# Designing a minibinder against a Yersinia response regulator

The target is a response regulator transcription factor from Yersinia, possibly just one domain of it.

Target sequence: MYNIIIFSGCGLMRFSLKKIATEVISKDTLPTVISEIIVSSEFNDFMDLLIQKNNVICVFDVDNISIKNQEKVFSLIRARFSESSLMVLWKGSELGFYHNFLQSNTASLLSKSVTMCEISNKLHDLIKIKNKIKESKDTSKTRDKTIAIHGLTQRQSQVLKFIMLGMNNKEIARKLGISDKTVSAHRTNIYDKYNVKNAIGLYYKVNEAMLH

Starting binder: SEEEEFGEKMSKMNNAAKKAYLEGDPSFDEMFDEVIKLVERYKKKVEEAGDDERAIEIAEVMIKLLKEQQEEFKKEYEKAKKFFDENDEEEENN

Structure prediction before any mutation:
Amino acid sequence: MYNIIIFSGCGLMRFSLKKIATEVISKDTLPTVISEIIVSSEFNDFMDLLIQKNNVICVFDVDNISIKNQEKVFSLIRARFSESSLMVLWKGSELGFYHNFLQSNTASLLSKSVTMCEISNKLHDLIKIKNKIKESKDTSKTRDKTIAIHGLTQRQSQVLKFIMLGMNNKEIARKLGISDKTVSAHRTNIYDKYNVKNAIGLYYKVNEAMLH
Amino acid sequence: SEEEEFGEKMSKMNNAAKKAYLEGDPSFDEMFDEVIKLVERYKKKVEEAGDDERAIEIAEVMIKLLKEQQEEFKKEYEKAKKFFDENDEEEENN
Repeated sequence: MYNIIIFSGCGLMRFSLKKIATEVISKDTLPTVISEIIVSSEFNDFMDLLIQKNNVICVFDVDNISIKNQEKVFSLIRARFSESSLMVLWKGSELGFYHNFLQSNTASLLSKSVTMCEISNKLHDLIKIKNKIKESKDTSKTRDKTIAIHGLTQRQSQVLKFIMLGMNNKEIARKLGISDKTVSAHRTNIYDKYNVKNAIGLYYKVNEAMLH
Repeated sequence: SEEEEFGEKMSKMNNAAKKAYLEGDPSFDEMFDEVIKLVERYKKKVEEAGDDERAIEIAEVMIKLLKEQQEEFKKEYEKAKKFFDENDEEEENN
């Protein structure tokens, strides 16, 4: 469940963004992804919400916010969430490096001169991304418990579990009553089925599917 | 242009960081260094040209955020590498 958190120093912008977010959710067939829309007019209250909430889609109007305070938001989003959690609205000025930096560190950077339809479409895209991640985790978690999804045998699934617990081949072999060579063969087959080249790749592939 | 070069390097850097744990390739770290050097050079040019305080502050914020990003990806990469190096080392000793 995700909270949409909207911050703007401008009352008209807050009202418009809340209306847009409400309409996007009411028209979307995915109501279970979004739990609440929260609007903040005070920067410190906004920061408190980003600290308290575990799952967010953040709409951040940066106008009249100091660069130092913008940095605090970007650091917090990176530390607690992902780039797909942040949409930035700004006036759009001469930009150079900062424009490119903002584009790389937010899911969406929009000029305030864009239409409400464009803002609505981008917000809908962010909700779809969050729903796609949730469906992937649920499906992968369910399918990872069944052999058919990655073609893992029951033995290979057991080996994967122990690899993820940090066990070496000797420990796995002892637990399963098989040889070290057999464990090594399973490990190689698991790498192939997950389409990874090494143990580091497997670790992040499994954790990415489960955690995001 | 220099801005276009920065944008391209940022894109490549972010893609490399996202793939580092899948491919075991730490090359993102050098890409972060390159991007940070570009921003540092820009900051130095602004300081020499007339001390535009806002542009300097923006450059400083960008450098700080890029360095934080770099350290986060390095920590995640090294944590995974240490974990699997310990397992791989024991395999080779068998």

All structures here are computed, and every effect on binding is judged from a model's rating of the interface, not measured.

## 1. E23Q/N87S

The starting binder has no reliable placement on the target, so what does E23Q/N87S, in its first helix and a loop, do?

The predicted effect is strongly positive, and this variant becomes the best design so far. Binder Q23 rests against target V196 and K197, forming a backbone-to-backbone hydrogen bond with K197. Binder S87 hydrogen-bonds to target G166 and N168. Either substitution could be helping to anchor the binder.

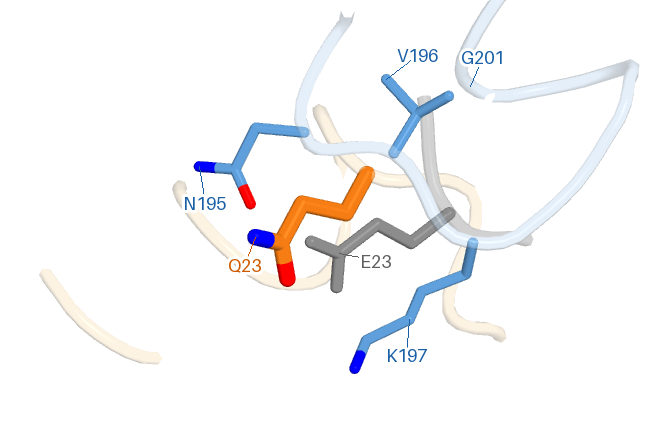
E23Q in superimposed binders, with the old side chain gray, the new one orange, and target N195, V196, K197 and G201 blue. Each close-up shows one of several predicted models, with close polar atoms joined by dashes; the text goes by what most predictions agree on, which may be fewer bonds.

## 2. V61R/E68K

In helix 3, binder V61 touches target I67, E71 and F101, while binder E68 hydrogen-bonds to target S75 near the like-charged E71. How does V61R/E68K fare?

It comes out far behind in the prediction. Binder R61 forms a salt bridge with target E71, but binder K64 loses its own, and the new lysine finds no lasting partner. The added charges may disrupt more than they supply.

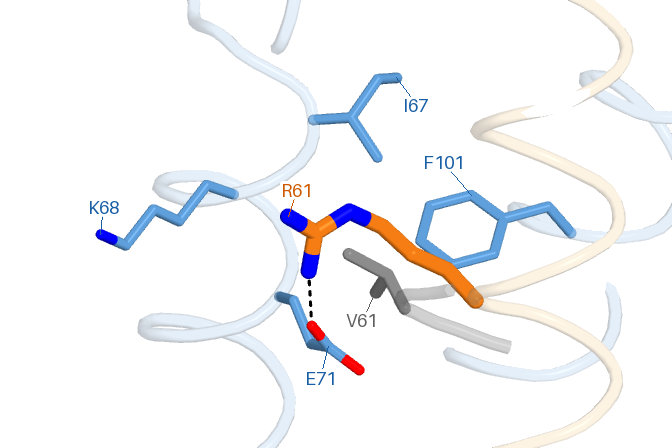
V61R with target I67, K68, E71 and F101.

## 3. E57K/E68D

Binder E57 lies against target I67, and binder E68 bonds to target S75. What follows from E57K/E68D?

This variant is far inferior by the score. The model cannot place it reliably, leaving no contacts to explain why. Both variants that replace binder E68 suffer, which hints that it matters, although neither changes it alone.

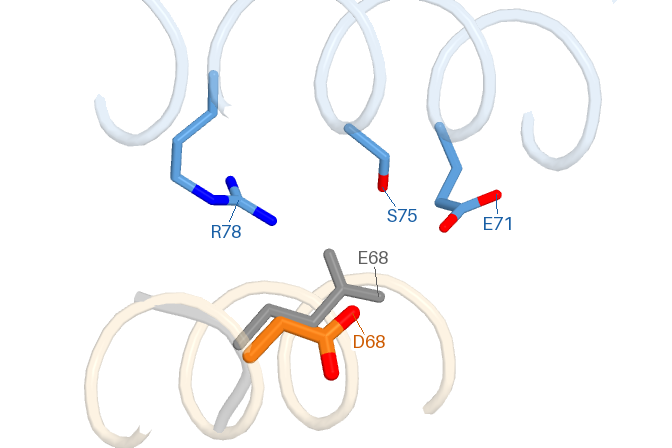
E68D in superimposed binders, with target E71, S75 and R78.

## 4. K19E

Binder K19, in helix 1, makes no consistent contact with the target. What does reversing its charge with K19E do?

The result is a much better predicted binder, so K19E joins E23Q/N87S in the best design so far. Binder E19 only grazes target N195, and binder S87 loses its hydrogen bond to target G166. These contacts do not explain the gain, though longer-range electrostatics might.

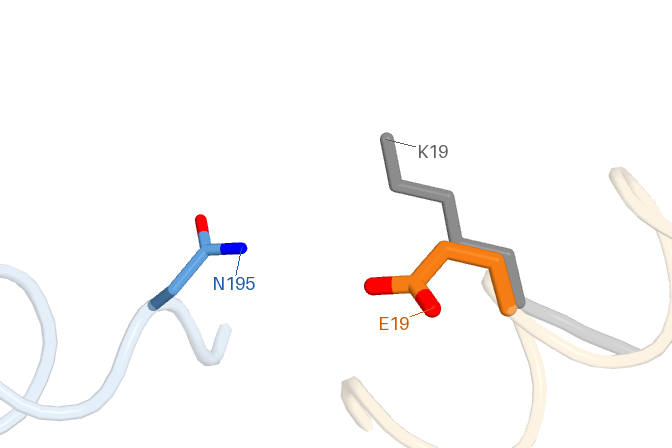
K19E with target N195.

## 5. N14L/E47K

Binder N14, in helix 1, hydrogen-bonds to target N105, while binder E47, in helix 2, has no regular partner. Does N14L/E47K change the prediction?

Hardly at all, and the variant is not kept. Binder L14 settles against target F101 and S104, while binder K47 stays free. Nonpolar contact may make up for the missing hydrogen bond.

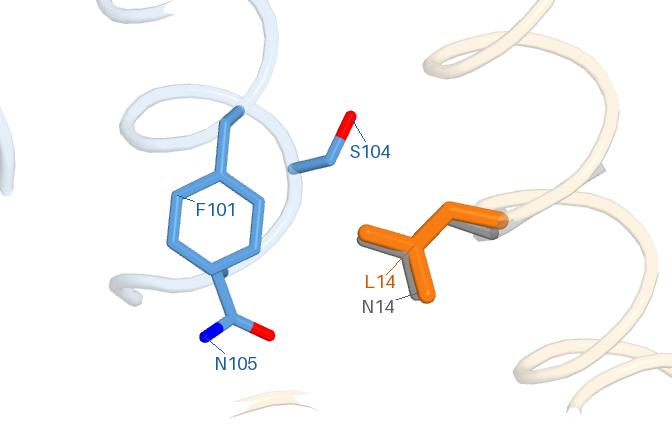
N14L with target F101, S104 and N105.

## 6. E3P

Binder E3, early in helix 1, leans on target F97. What is the effect of E3P?

The predicted effect is strongly negative. Proline only brushes that ring, and although other contacts appear, binder S11 and N15 lose their hydrogen bonds to target S104. Proline's constrained backbone may shift how the helix lies.

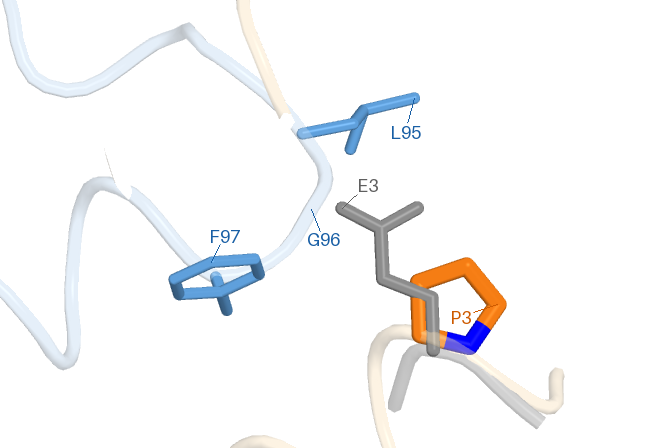
E3P with target L95, G96 and F97.

## 7. F6L/N15T

Along helix 1, binder F6 touches target F97 and binder N15 bonds to target S104. Where does F6L/N15T land?

It falls far behind in the prediction. Leucine still reaches target F97, but threonine scarcely meets target S104, which bonds to binder N14 instead of S11 and N15. The smaller leucine or the branched threonine, a weak helix former, could be responsible.

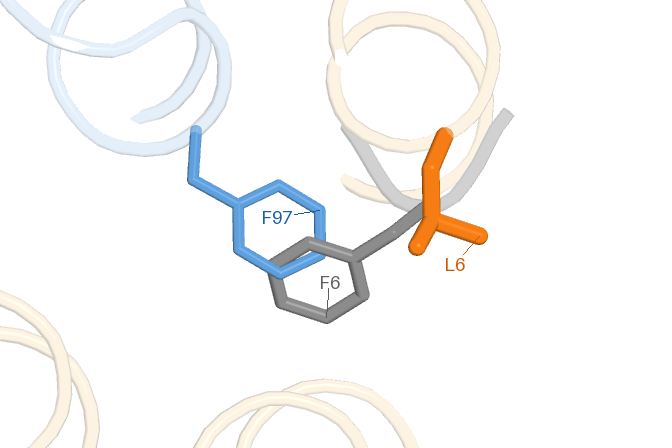
F6L with target F97.

## 8. N14S

What happens when N14S shortens the binder side chain that hydrogen-bonds to target N105?

The variant is a much poorer predicted binder. Serine holds no steady contact, and binder S11 and N15 let go of target S104. Since variants with leucine here hold level, this position probably needs reach more than a particular hydrogen bond.

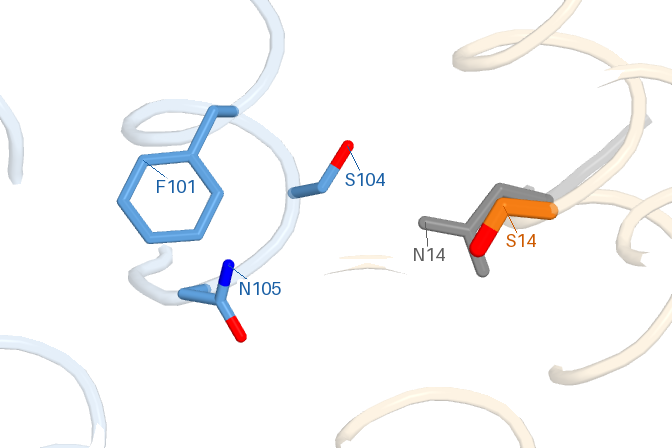
N14S with target F101, S104 and N105.

## 9. Q69S

Binder Q69, in helix 3, rests against target R78. How does Q69S compare?

By the score, it is far inferior. Serine hydrogen-bonds to target R78, but binder M10, S11 and A55 lose contacts with target N100, S104 and F97, respectively. A longer side chain may be needed to keep the helices seated.

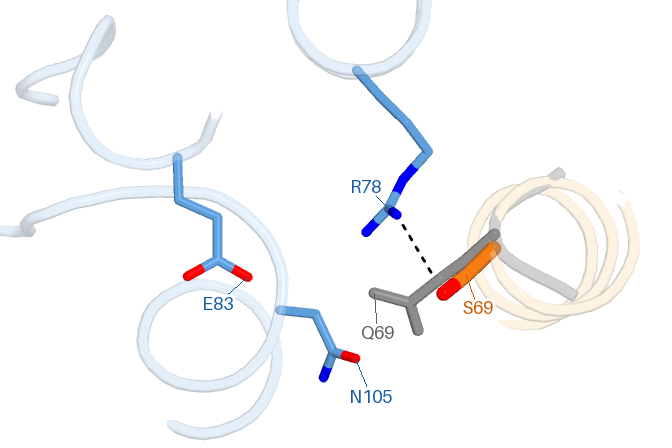
Q69S with target R78, E83 and N105.

## 10. F6W/F84M

Binder F6 meets target F97, while binder F84, in helix 3, nestles among target I163, M164, G166, A199, I200 and Y203. What does F6W/F84M bring?

It brings a large negative predicted effect. Methionine retains only target A199, I200 and Y203. Tryptophan stays on target F97, but binder A55 leaves that ring, and binder S11 and N15 lose their bonds to target S104. Crowding by tryptophan is plausible, though not tested alone.

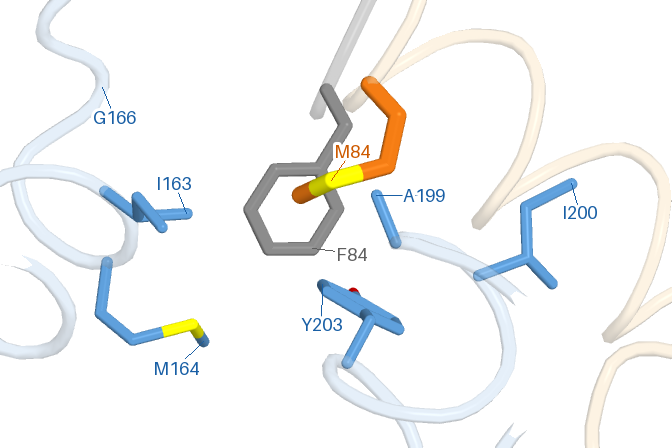
F84M with target I163, M164, G166, A199, I200 and Y203.

## 11. N15S/L22E

In helix 1, binder N15 bonds to target S104, and binder L22 skims target V196, G201, Y204 and K205. How does N15S/L22E perform?

The prediction puts it far behind. Glutamate skims the same residues, but serine loses touch with the target, and binder S11 also releases target S104. The lost bonds may be the cause, though the new charge could contribute.

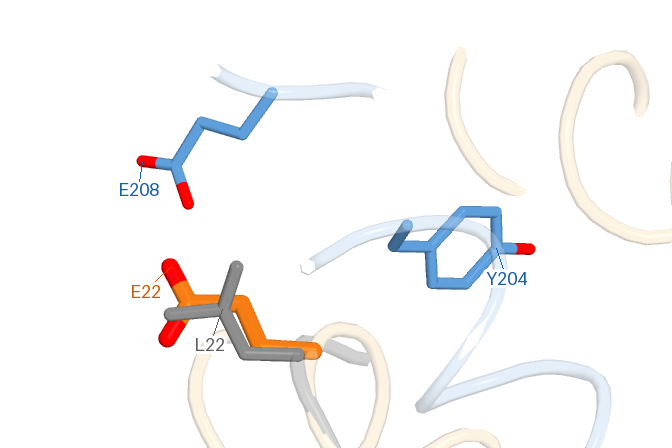
L22E with target Y204 and E208.

## 12. E86L

Binder E86 sits in a loop with no lasting target contact. Does E86L matter?

It yields a poorer predicted binder, though the drop is not a steep one. Leucine finds no partner either, so the contacts leave this result unexplained.

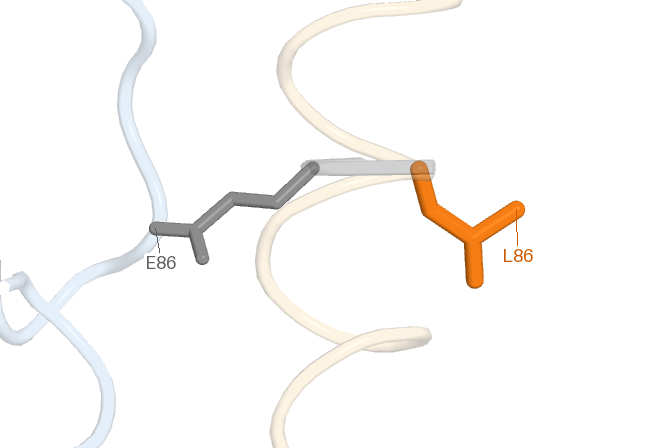
E86L in superimposed binders, with no target residue near enough to draw.

## 13. E8N/F84Q

Binder E8, in helix 1, grazes target N100, and binder F84 covers the patch around target M164 and I200. What comes of E8N/F84Q?

The score is about level, and the variant is set aside. Asparagine hydrogen-bonds to target N100, glutamine touches only target A199, and binder A80 and F83 pick up target Y203. These gains may offset the loss of the ring.

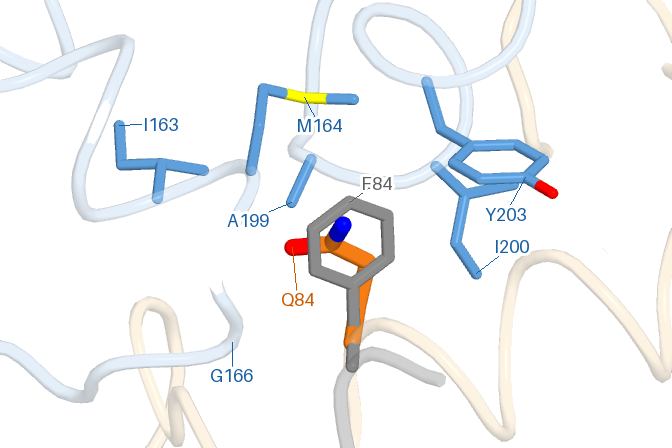
F84Q with target I163, M164, G166, A199, I200 and Y203.

## 14. N14L/Q69E

With binder N14 bonded to target N105 and binder Q69 against target R78, what does N14L/Q69E do?

The predicted effect is roughly neutral, and neither substitution is kept. Leucine again meets target F101 and S104. Glutamate forms a salt bridge with target R78 and a hydrogen bond with target N105. It preserves glutamine's length, but repulsion from nearby target E83 may cancel any gain.

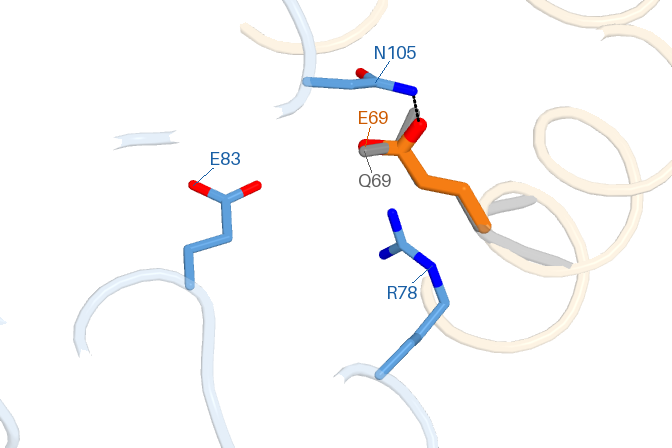
Q69E with target R78, E83 and N105.

## 15. E91L

Binder E91, a loop residue, has no stable partner on the target. How does E91L turn out?

It roughly ties in the prediction and is not carried forward. Leucine reaches target K170, but a contact from a probably flexible tail may be worth little.

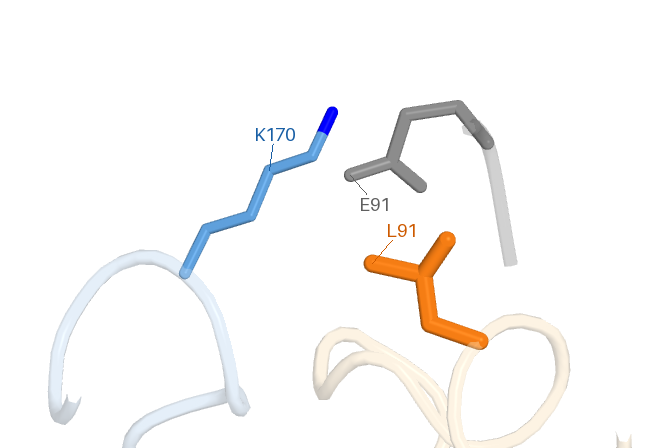
E91L in superimposed binders, with target K170.

## 16. A55W

Binder A55, in helix 3, sits against target F97. What happens with the much bulkier A55W?

The variant is far inferior by the score. Tryptophan touches target L95 and F97, yet binder M10, S11 and K18 lose interactions with target N100, S104 and E83, respectively. The large ring probably pushes helix 1 out of position.

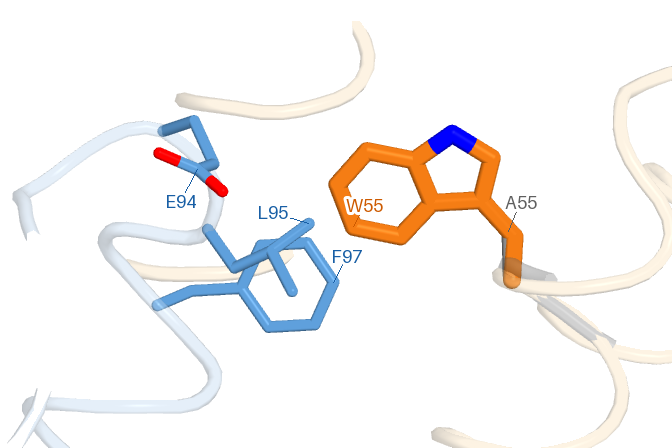
A55W with target E94, L95 and F97.

## 17. Q23E/Y77K

Binder Q23 touches target V196 and bonds to target K197 through the backbone. Binder Y77, in helix 3, lies on target I200 and has a backbone hydrogen bond with target Y204. How does Q23E/Y77K fare?

The predicted effect is sharply negative, and no dependable binding arrangement remains. This echoes the starting binder, which also has E23, but losing the tyrosine could equally be responsible.

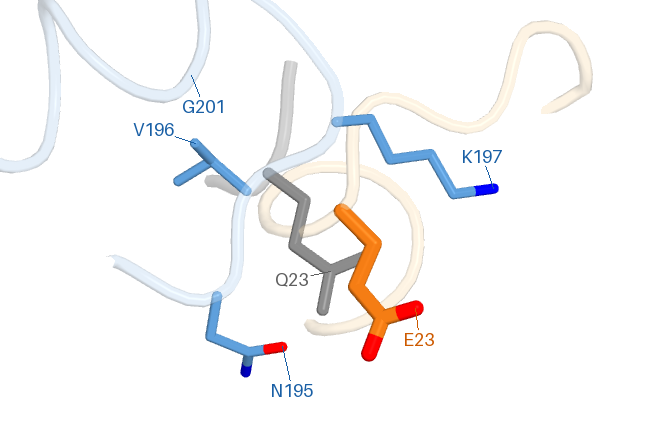
Q23E in superimposed binders, with target N195, V196, K197 and G201.

## 18. R54N/N93K

Binder R54, in helix 3, forms a salt bridge with target E94, while binder N93, in a loop, has no steady contact. What does R54N/N93K give?

It gives a much poorer predicted binder. Neither new residue engages the target, and binder S11, N15 and K18 lose polar links to target S104 and E83. Removing the arginine's salt bridge seems the likelier cause, though it is not isolated.

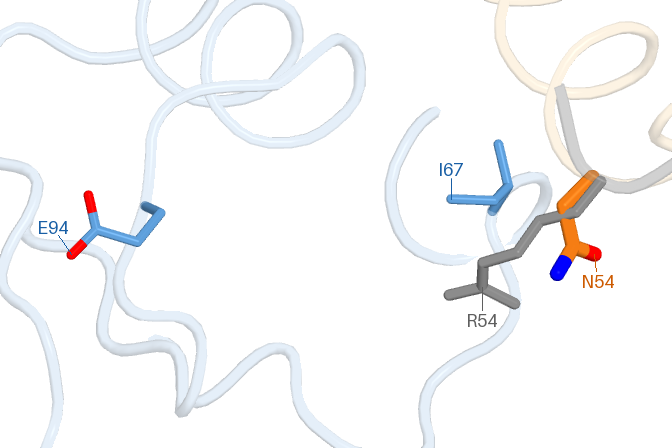
R54N with target I67 and E94.

## What this target wants

The best design overall is variant 4, carrying K19E/E23Q/N87S. It is a far better predicted binder than the start, with a confidently modelled interface.

Final binder: SEEEEFGEKMSKMNNAAKEAYLQGDPSFDEMFDEVIKLVERYKKKVEEAGDDERAIEIAEVMIKLLKEQQEEFKKEYEKAKKFFDESDEEEENN

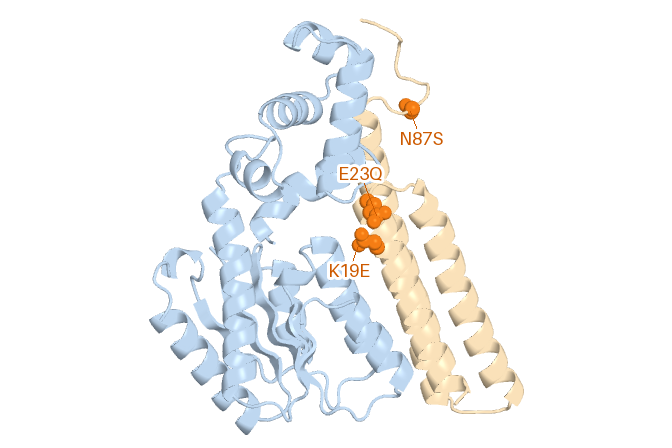
The final complex, with the target pale blue, the binder pale orange, and the K19E, E23Q and N87S side chains as orange spheres.

The predictions favor glutamate at binder position 19, together with the Q23 and S87 pair. Helices 1 and 3 carry most of the modelled interface. Nonpolar binder residues F6, M10, I58, M62 and L65 cover the surface around target F97 and F101, where binder position 55 is best left small. Binder Y77, A80, F83 and F84 cover a second patch around target M164 and I200, although F84Q is tolerated alongside E8N.

The predictions also favor keeping the surrounding polar links: binder S11 and N15 to target S104, binder K18 to target E83, binder R54 to target E94, and binder E68 to target S75. Binder positions 14 and 69 appear to need reach, with asparagine or leucine at 14 and glutamine or glutamate at 69.

The clearest binder changes to avoid are serine at 14 or 69, proline at 3, tryptophan at 55 and, less severely, leucine at 86. New positive charges near target I67 and E71 also look unfavorable, though that evidence comes only from paired substitutions.